# Tuning a minibinder against a Mor transcription activator family protein

The target is a Mor transcription activator family protein from Rhodocyclales.

Target sequence: MVKHSATAVAGELAVCEMDLPPSARDLVRWVGWQGAISMIREMPGARIYSPKRGPQHSQKADARYARVAELAGEHGAAALYRAIAGGIFEVPRCAAAMARARNRDIRRAFDAGVNVEELCYRYGVSRRSVYYILKGGDDPEAMPLRQSGQGVLF

Starting binder sequence: MPPSPYDVRAYEDDPEALDALLAGAEQFFLLFMSPVAREIYDGMSPEQKRRVIKRLVDRFLHAPQ

Co-folded model of the target and the binder:
């Protein structure tokens, strides 16, 4: 009987056909899985400029470099800036990462006293979504699969 | 060009290193899964999940010609 095998393969293929931006591959190669995850979560869509011959210090460049080094480590930051020397790299955006950043902002604003109605207006989301976010229901890591550097989640 | 240290092929003879690589890669791919894909993935057995992540890593790092 191969019918159950064909059904299982169809499900696996559906997940494997996910669309990934090419810049995500480059980012992983430069800063590793963990550095890439951190940068995508914390600075999705951020534009990083690197001078042609590696990092060149200016007030803006120093602040950006420091943030990248904080998220991806000194070696990761150096590798990234060397690889994109002479150009601009945009940190990959994905629906999940952009939503996670927004939801963190929503939770922070709520804790600072912003009411639910204002959150709906400010972030363009429904009341149902705001309550869902405030209860932690939006966190795909609520069930531990694997935590970075601690325990296995799977 | 030497293979990437994140390439599953480089670790086929080291199951512990392969497991660590796949665990890291899984966390990365979860960021990009749609809600539908995530629901399907979450329903998979551990063996199925391992196959999917290995395939994604291979496809991801060895982009089509």
């Amino acid at each position: 009987m191969v019918k159950h095998s064909a059904t299982a393969v169809a499900g696996e293929l559906a997940v494997c056909e996910m669309d990934l931006p090419p810049s995500a591959r480059d980012l992983v190669r430069w800063v590793g899985w963990q550095g890439a995850i951190s940068m995508i979560r914390e600075m999705p869509g951020a534009r990083i400029y690197s001078p042609k011959r590696g990092p060149q210090h200016s007030q803006k460049a120093d602040a950006r470099y420091a943030r990248v080094a904080e998220l991806a480590g000194e070696h990761g930051a150096a590798a990234l800036y060397r690889a994109i020397a002479g150009g601009i790299f945009e940190v990959p955006r994905c629906a999940a990462a952009m939503a996670r950043a927004r939801n963190r902002d929503i939770r922070r604003a709520f804790d600072a006293g912003v009411n639910v109605e204002e959150l709906c207006y400010r972030y363009g989301v429904s009341r149902r979504s705001v309550y869902y976010i405030l209860k932690g229901g939006d966190d795909p890591e609520a069930m531990p699969l694997r935590q970075s550097g601690q325990g296995v989640l799977f | 060009m030497p293979p990437s240290p994140y390439d599953v092929r480089a670790y086929e003879d080291d199951p512990e290193a392969l497991d660590a690589l796949l665990a890291g890669a899984e966390q990365f791919f979860l960021l990009f899964m749609s809600p539908v894909a995530r629901e399907i993935y979450d329903g998979m057995s551990p063996e199925q999940k391992r196959r999917v992540i290995k395939r994604l890593v291979d496809r991801f790092l060895h982009a089509p010609q």

All structures here are computed rather than measured, so every effect on binding is a prediction.

## Round 1

After p.Leu31Val and p.Gln48Arg in the binder, predicted affinity is lower than for the parent sequence, the best design so far. Leu31, in the binder's first helix, rests against target Ile37, Ile40 and Arg41, whereas the shorter valine meets only Cys94. Position 48 grazes target Ala8 and Glu12 either way, so lost packing is the likelier cause.

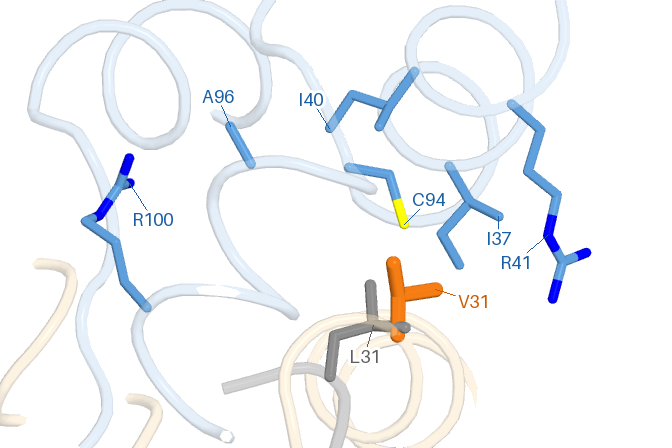
The p.Leu31Val site near target Ile37, Ile40, Arg41 and Cys94, with the old side chain gray, the new one orange and target residues blue. These views use one predicted model apiece and draw its polar contacts as dashes; the text counts only contacts that most of the models share.

## Round 2

The predicted consequence of p.Phe32Asn and p.Arg51Gln is greatly weakened binding, with no reliable placement of the binder. In the parent, Phe32 lies against target Leu20, Pro21, Ile40 and Cys94, and Arg51 forms a salt bridge with target Glu12. Losing either the greasy ring or the charge could be responsible.

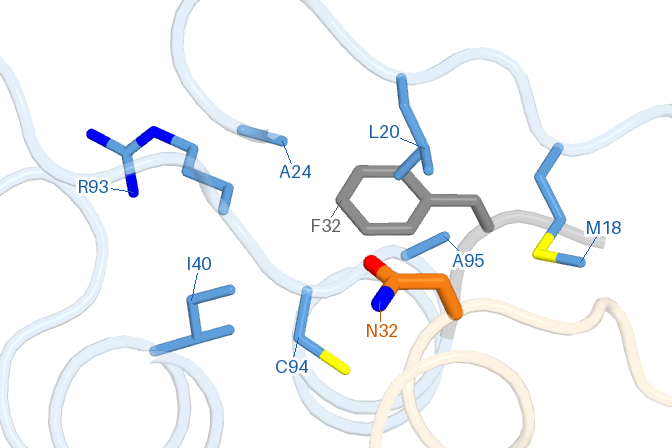
The p.Phe32Asn site near target Leu20, Ile40 and Cys94.

## Round 3

With p.Leu31Glu, p.Leu56Tyr and p.Phe60Tyr in place, the target is predicted to be engaged far worse, and no trustworthy complex emerges. The parent's Leu56 covers target Cys16 and Met18, while its Phe60 sits among Leu20, Ala24, Arg25, Val28 and Trp33. All three mutations bring polar groups to largely hydrophobic sites, a plausible shared cost.

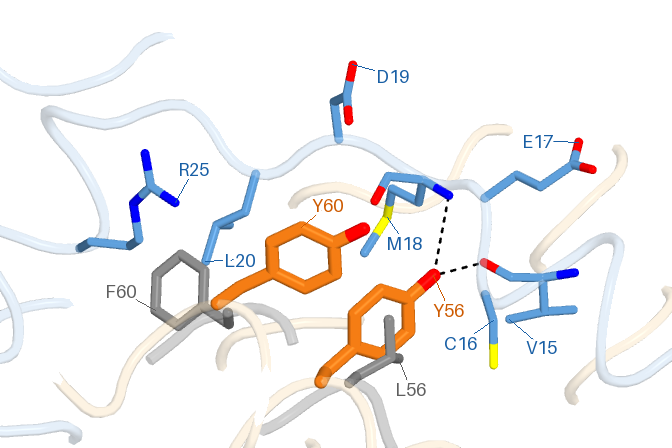
The p.Phe60Tyr and p.Leu56Tyr sites near target Cys16, Met18, Leu20 and Arg25.

## Round 4

Predicted affinity following p.Leu21Asn and p.Phe60Leu turns out higher. Binder Leu21 only brushes target Trp33, but asparagine hydrogen-bonds to it. Leu60, in the third helix, keeps the phenylalanine's packing partners, though a backbone hydrogen bond to target Arg25 disappears. Binder Gln48 also settles against target Glu12. Either mutation may supply the gain, and both enter the parent sequence.

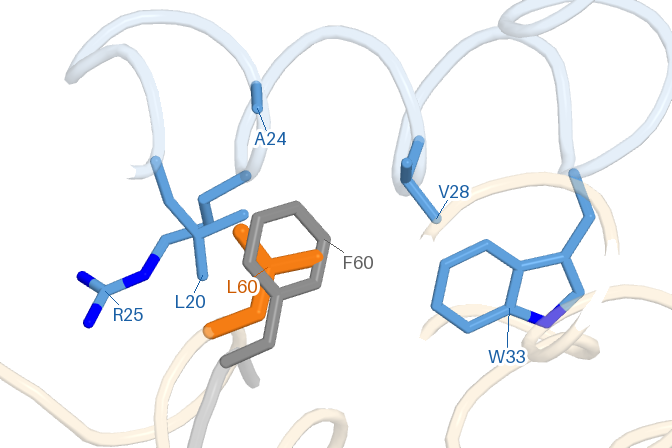
The p.Phe60Leu site near target Leu20, Ala24, Arg25, Val28 and Trp33.

## Round 5

The modelled grip of the p.Phe29Tyr, p.Ala37Asp and p.Arg38Lys variant is about as tight as before. Tyr29 retains the contacts with target Met18, Leu20 and Trp33, and position 38 stays clear of the target. Binder Asp37 forms salt bridges with target Arg104 and Arg108 but approaches the like-charged Asp105, so gains and costs may cancel. The parent is retained.

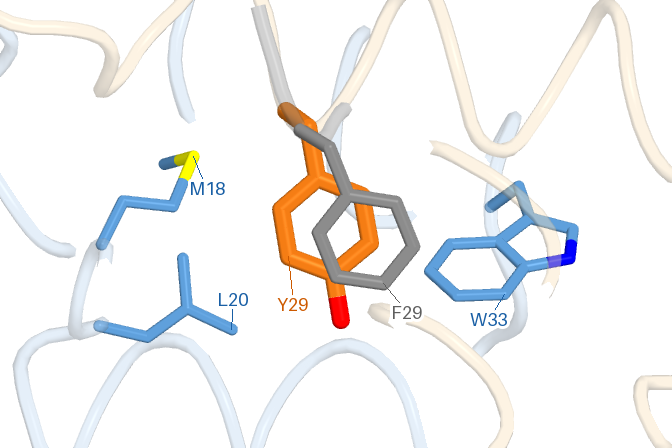
The p.Phe29Tyr site near target Met18, Leu20 and Trp33.

## Round 6

Computed against the parent sequence, p.Ala25Val, p.Phe28Met and p.Leu56Glu are strongly negative for binding. Val25 still meets target Trp33, but Met28 trades the ring's contact with target Val28 for Leu20. Binder Glu56 leaves target Met18 and lies near Asp19, where repulsion is likely. The binder shifts, and its Asn21 loses the hydrogen bond to Trp33.

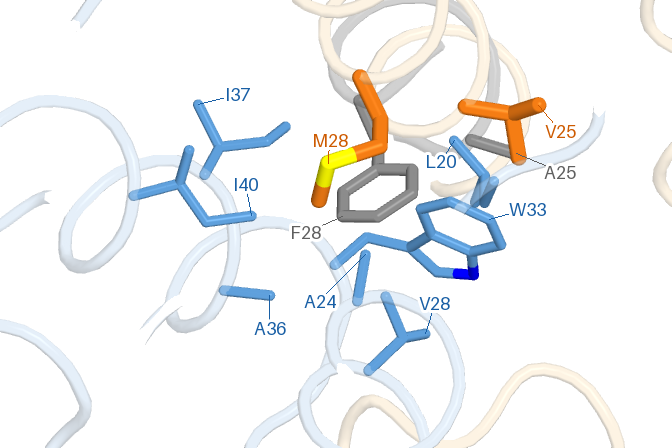
The p.Phe28Met and p.Ala25Val sites near target Val28, Trp33, Ile37 and Ile40.

## Round 7

After p.Leu31Ile, p.Ser34Glu and p.Arg38Glu, predicted affinity is lower. Ile31 keeps target Ile37 but exchanges Ile40 and Arg41 for Cys94 and Ala97. Binder Glu34, like the serine, finds no lasting partner, while Glu38 gains a salt bridge to target Arg100. That bridge does not rescue the variant, perhaps because a side chain branching near the backbone suits position 31 poorly.

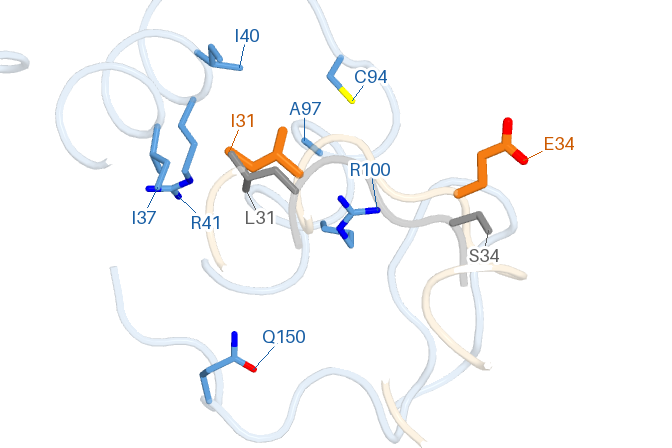
The p.Leu31Ile and p.Ser34Glu sites near target Ile37, Ile40, Cys94 and Ala97.

## Round 8

The expected consequence of p.Ser4Asp, p.Phe32His and p.Tyr41Trp is weakened binding. Binder Asp4 turns a packing contact with target Arg29 into a salt bridge. However, the smaller, more polar His32 loses target Pro21 and Ile40, and Trp41 only skims target Val15, on which the tyrosine rests. The lost packing probably outweighs the new charge pair.

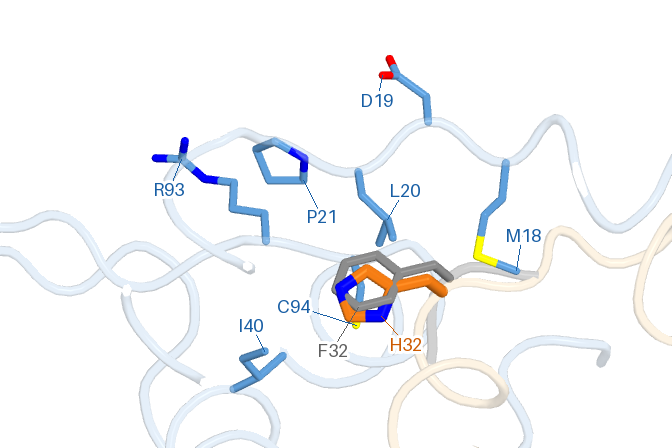
The p.Phe32His site near target Leu20, Pro21, Ile40 and Cys94.

## Round 9

With p.Ser34Thr, p.Val36Leu and p.Ala63Pro in place, the target is predicted to be engaged better. Binder positions 34 and 36, previously without stable partners, now reach the target: Thr34 meets Met98 from a loop, and Leu36 meets Tyr123 from the second helix. Binder Phe32 adds target Ala97, while Pro63 gives up a backbone hydrogen bond to target Arg25. The wider nonpolar contact plausibly explains the gain, and all three mutations join the parent sequence.

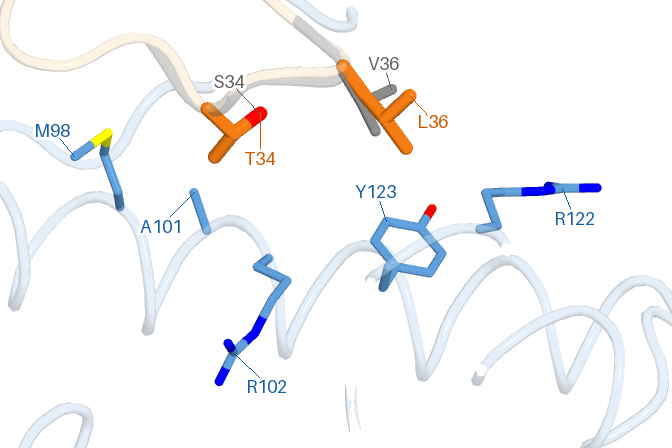
The p.Ser34Thr and p.Val36Leu sites near target Met98 and Tyr123, with the old binder laid onto the new pose.

## Round 10

Predicted affinity following p.Val8Pro, p.Ile40Glu and p.Leu56Gln turns out lower. Binder position 8 stays off the interface. Binder Glu40 replaces isoleucine's packing on target Gly11 and Val15 with contacts to Leu13 and Ala14 and hydrogen bonds to the target backbone. Gln56 keeps target Met18 but loses Cys16. The binder's Asn21 and Thr34 also lose their partners, suggesting a disturbance that spreads.

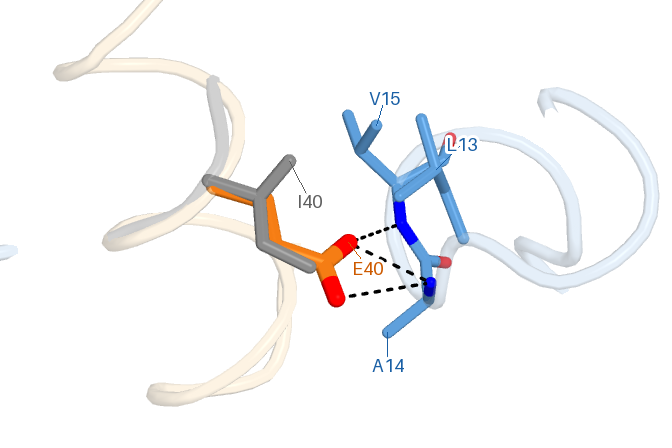
The p.Ile40Glu site near target Leu13, Ala14 and Val15, with the old binder laid onto the new pose.

## Round 11

The modelled grip of the p.Gln48Lys and p.Leu61Tyr variant is looser than before. The parent's Gln48 hydrogen-bonds to target Glu12, which lysine hardly reaches despite its complementary charge. Tyr61 keeps target Arg29 and adds Trp33, but binder Phe32, Met33 and Met44 lose contact with target Pro21, Val15 and Glu12, respectively. These losses may outweigh the added aromatic contact.

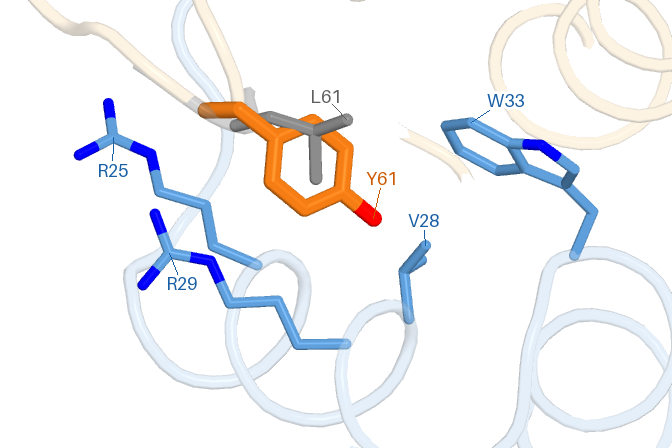
The p.Leu61Tyr site near target Arg29 and Trp33.

## Round 12

Computed against the parent sequence, p.Phe28Val, p.Leu31Ile and p.Phe32Met are strongly negative for binding. Binder Val28 holds target Trp33 and Ile37 but loses Val28, Ala36 and Ile40. Binder Met32 loses target Ile40, Cys94 and Ala97. Here Ile31 keeps all of leucine's partners, which points toward the missing rings and suggests that hydrophobicity without their bulk is insufficient.

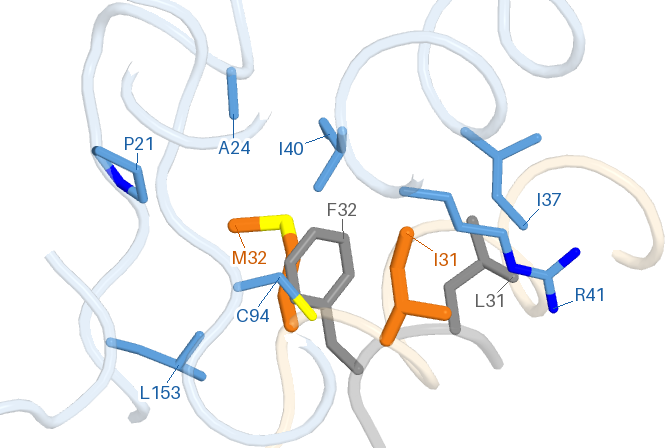
The p.Phe32Met and p.Leu31Ile sites near target Pro21, Ile37, Ile40 and Cys94.

## Round 13

After p.Leu31Tyr, p.Leu56Gln and p.Val57Ala, predicted affinity is about the same. Tyr31 keeps target Ile37 and Arg41 and swaps Ile40 for Met98. Binder Gln56 leaves target Met18 but hydrogen-bonds to the Cys16 backbone, and Ala57 still touches target Trp33. The exchanges appear to balance, and the parent stays.

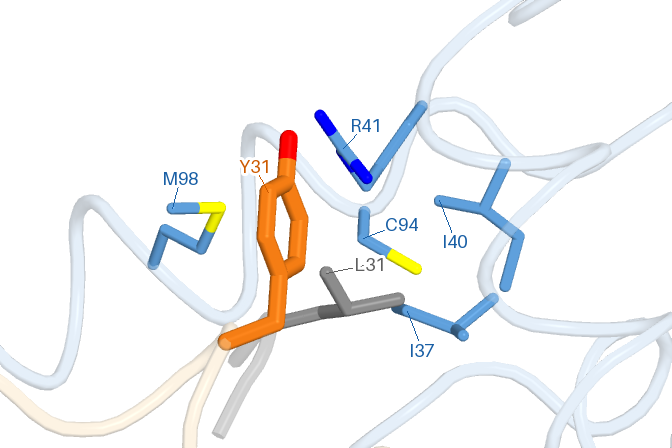
The p.Leu31Tyr site near target Ile37, Arg41 and Met98.

## Round 14

The predicted consequence of p.Leu31Tyr and p.Val57Ala alone is preserved binding, so the parent again stays. Both residues meet the same target partners as in round 13. Glutamine at binder position 56 therefore seems roughly neutral, making p.Ile40Glu the stronger suspect in round 10.

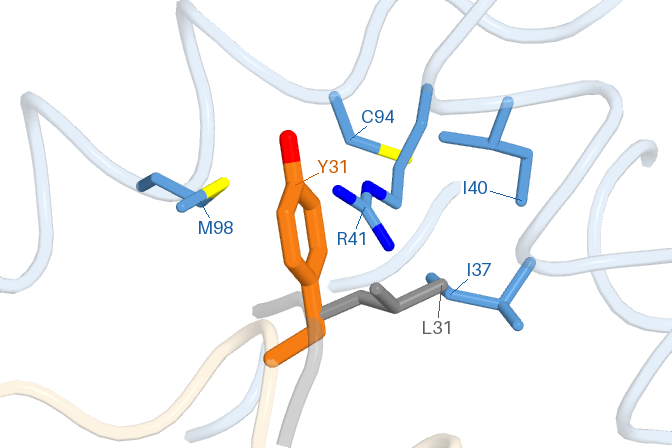
The p.Leu31Tyr site near target Ile37, Ile40, Arg41 and Met98.

## Round 15

With p.Val52Arg, p.Arg59Tyr and p.Leu61Val in place, the target is predicted to be engaged far worse. The parent's Val52 nestles against target Glu12, Val15 and Cys16, while the long, charged arginine merely grazes Glu12. Tyr59 forfeits hydrogen bonds to the backbone of target Cys16 and Met18, and Val61 loses target Arg29. The binder shifts, probably because its third helix loses these holds together.

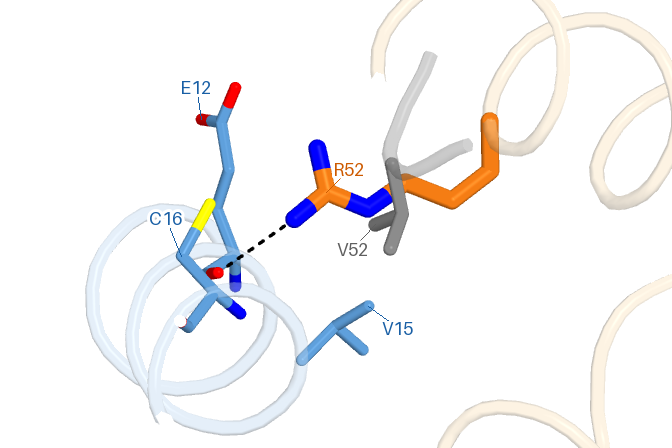
The p.Val52Arg site near target Glu12, Val15 and Cys16.

## Round 16

Predicted affinity following p.Phe32Lys and p.Pro63Ala turns out much lower, with no dependable binding arrangement. Binder Pro63 has only a glancing contact with target Arg25, and earlier parents carry alanine there. The likelier cause is lysine's charge in the hydrophobic site around target Leu20, Ile40 and Cys94.

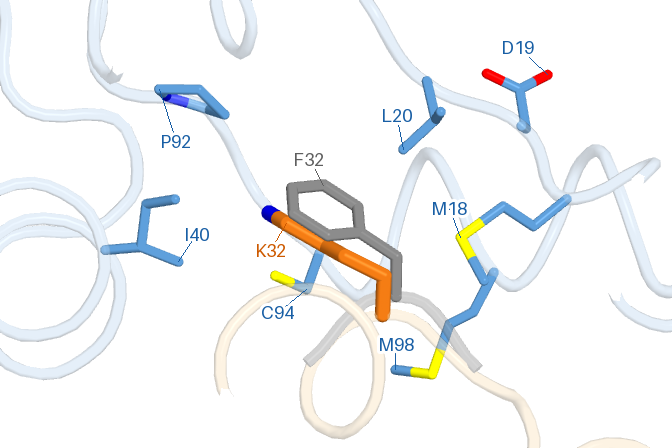
The p.Phe32Lys site near target Leu20, Ile40 and Cys94, with the variant laid onto the earlier design's pose.

## Round 17

The modelled grip of the p.Tyr41Asp, p.Gln48Ser and p.Leu56Lys variant is far looser than before, and its placement is unresolved. Charges replace the side chains covering target Val15, Cys16 and Met18, and serine may be too short to reach target Glu12. The individual costs cannot be separated.

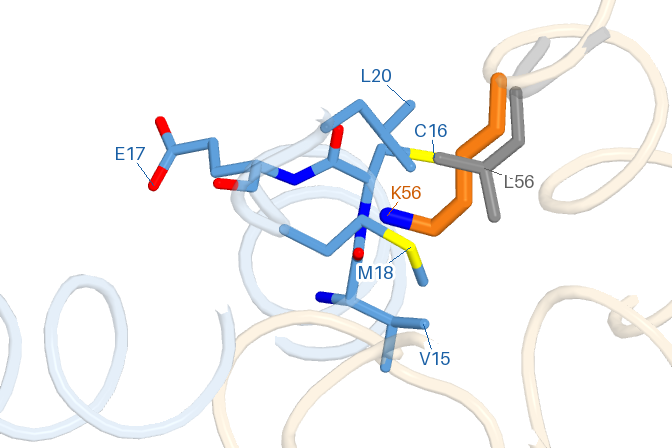
The p.Leu56Lys site near target Cys16 and Met18, with the variant laid onto the earlier design's pose.

## What the predictions favor

The best design is the round 9 variant, carrying p.Leu21Asn, p.Ser34Thr, p.Val36Leu, p.Phe60Leu and p.Ala63Pro. It has a confidently modelled interface and is predicted to bind far better than the starting binder.

Final binder sequence: MPPSPYDVRAYEDDPEALDANLAGAEQFFLLFMTPLAREIYDGMSPEQKRRVIKRLVDRLLHPPQ

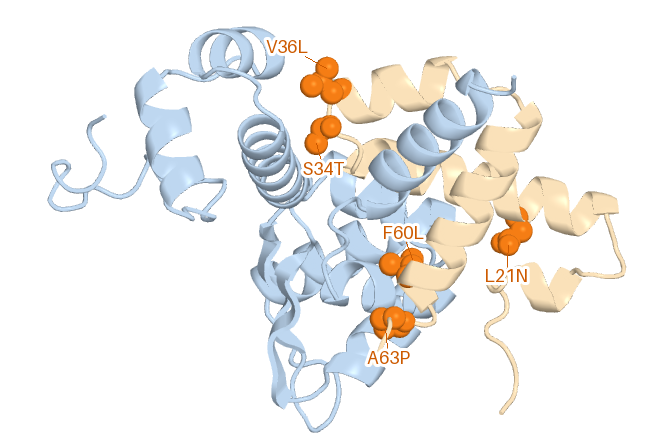
The final complex, with the target pale blue, the binder pale orange and the side chains that differ from the start as orange spheres.

The predictions favor a hydrophobic core with binder Phe28 and Phe32 against the target surface around Leu20, Trp33 and Ile40. Every variant replacing either ring fares worse, although always alongside other mutations. Beside them, position 31 accommodates leucine or tyrosine, and leucine suffices at 60. Binder Ile40, Tyr41, Val52 and Leu56 cover target Val15, Cys16 and Met18, with neutral glutamine also tolerated at 56. At the edge, the favored design reaches target Met98 and Tyr123 through Thr34 and Leu36.

Its polar contacts are specific: binder Asn21 to target Trp33, Gln48 and Arg51 to target Glu12, and Arg59 to the backbone of target Cys16 and Met18. The predictions argue against smaller side chains at 28 and 32, valine or isoleucine at 31, and charges at 31, 32, 40, 41, 52 and 56. No variant that adds a peripheral salt bridge improves predicted binding, so preserving and extending nonpolar packing looks the better course.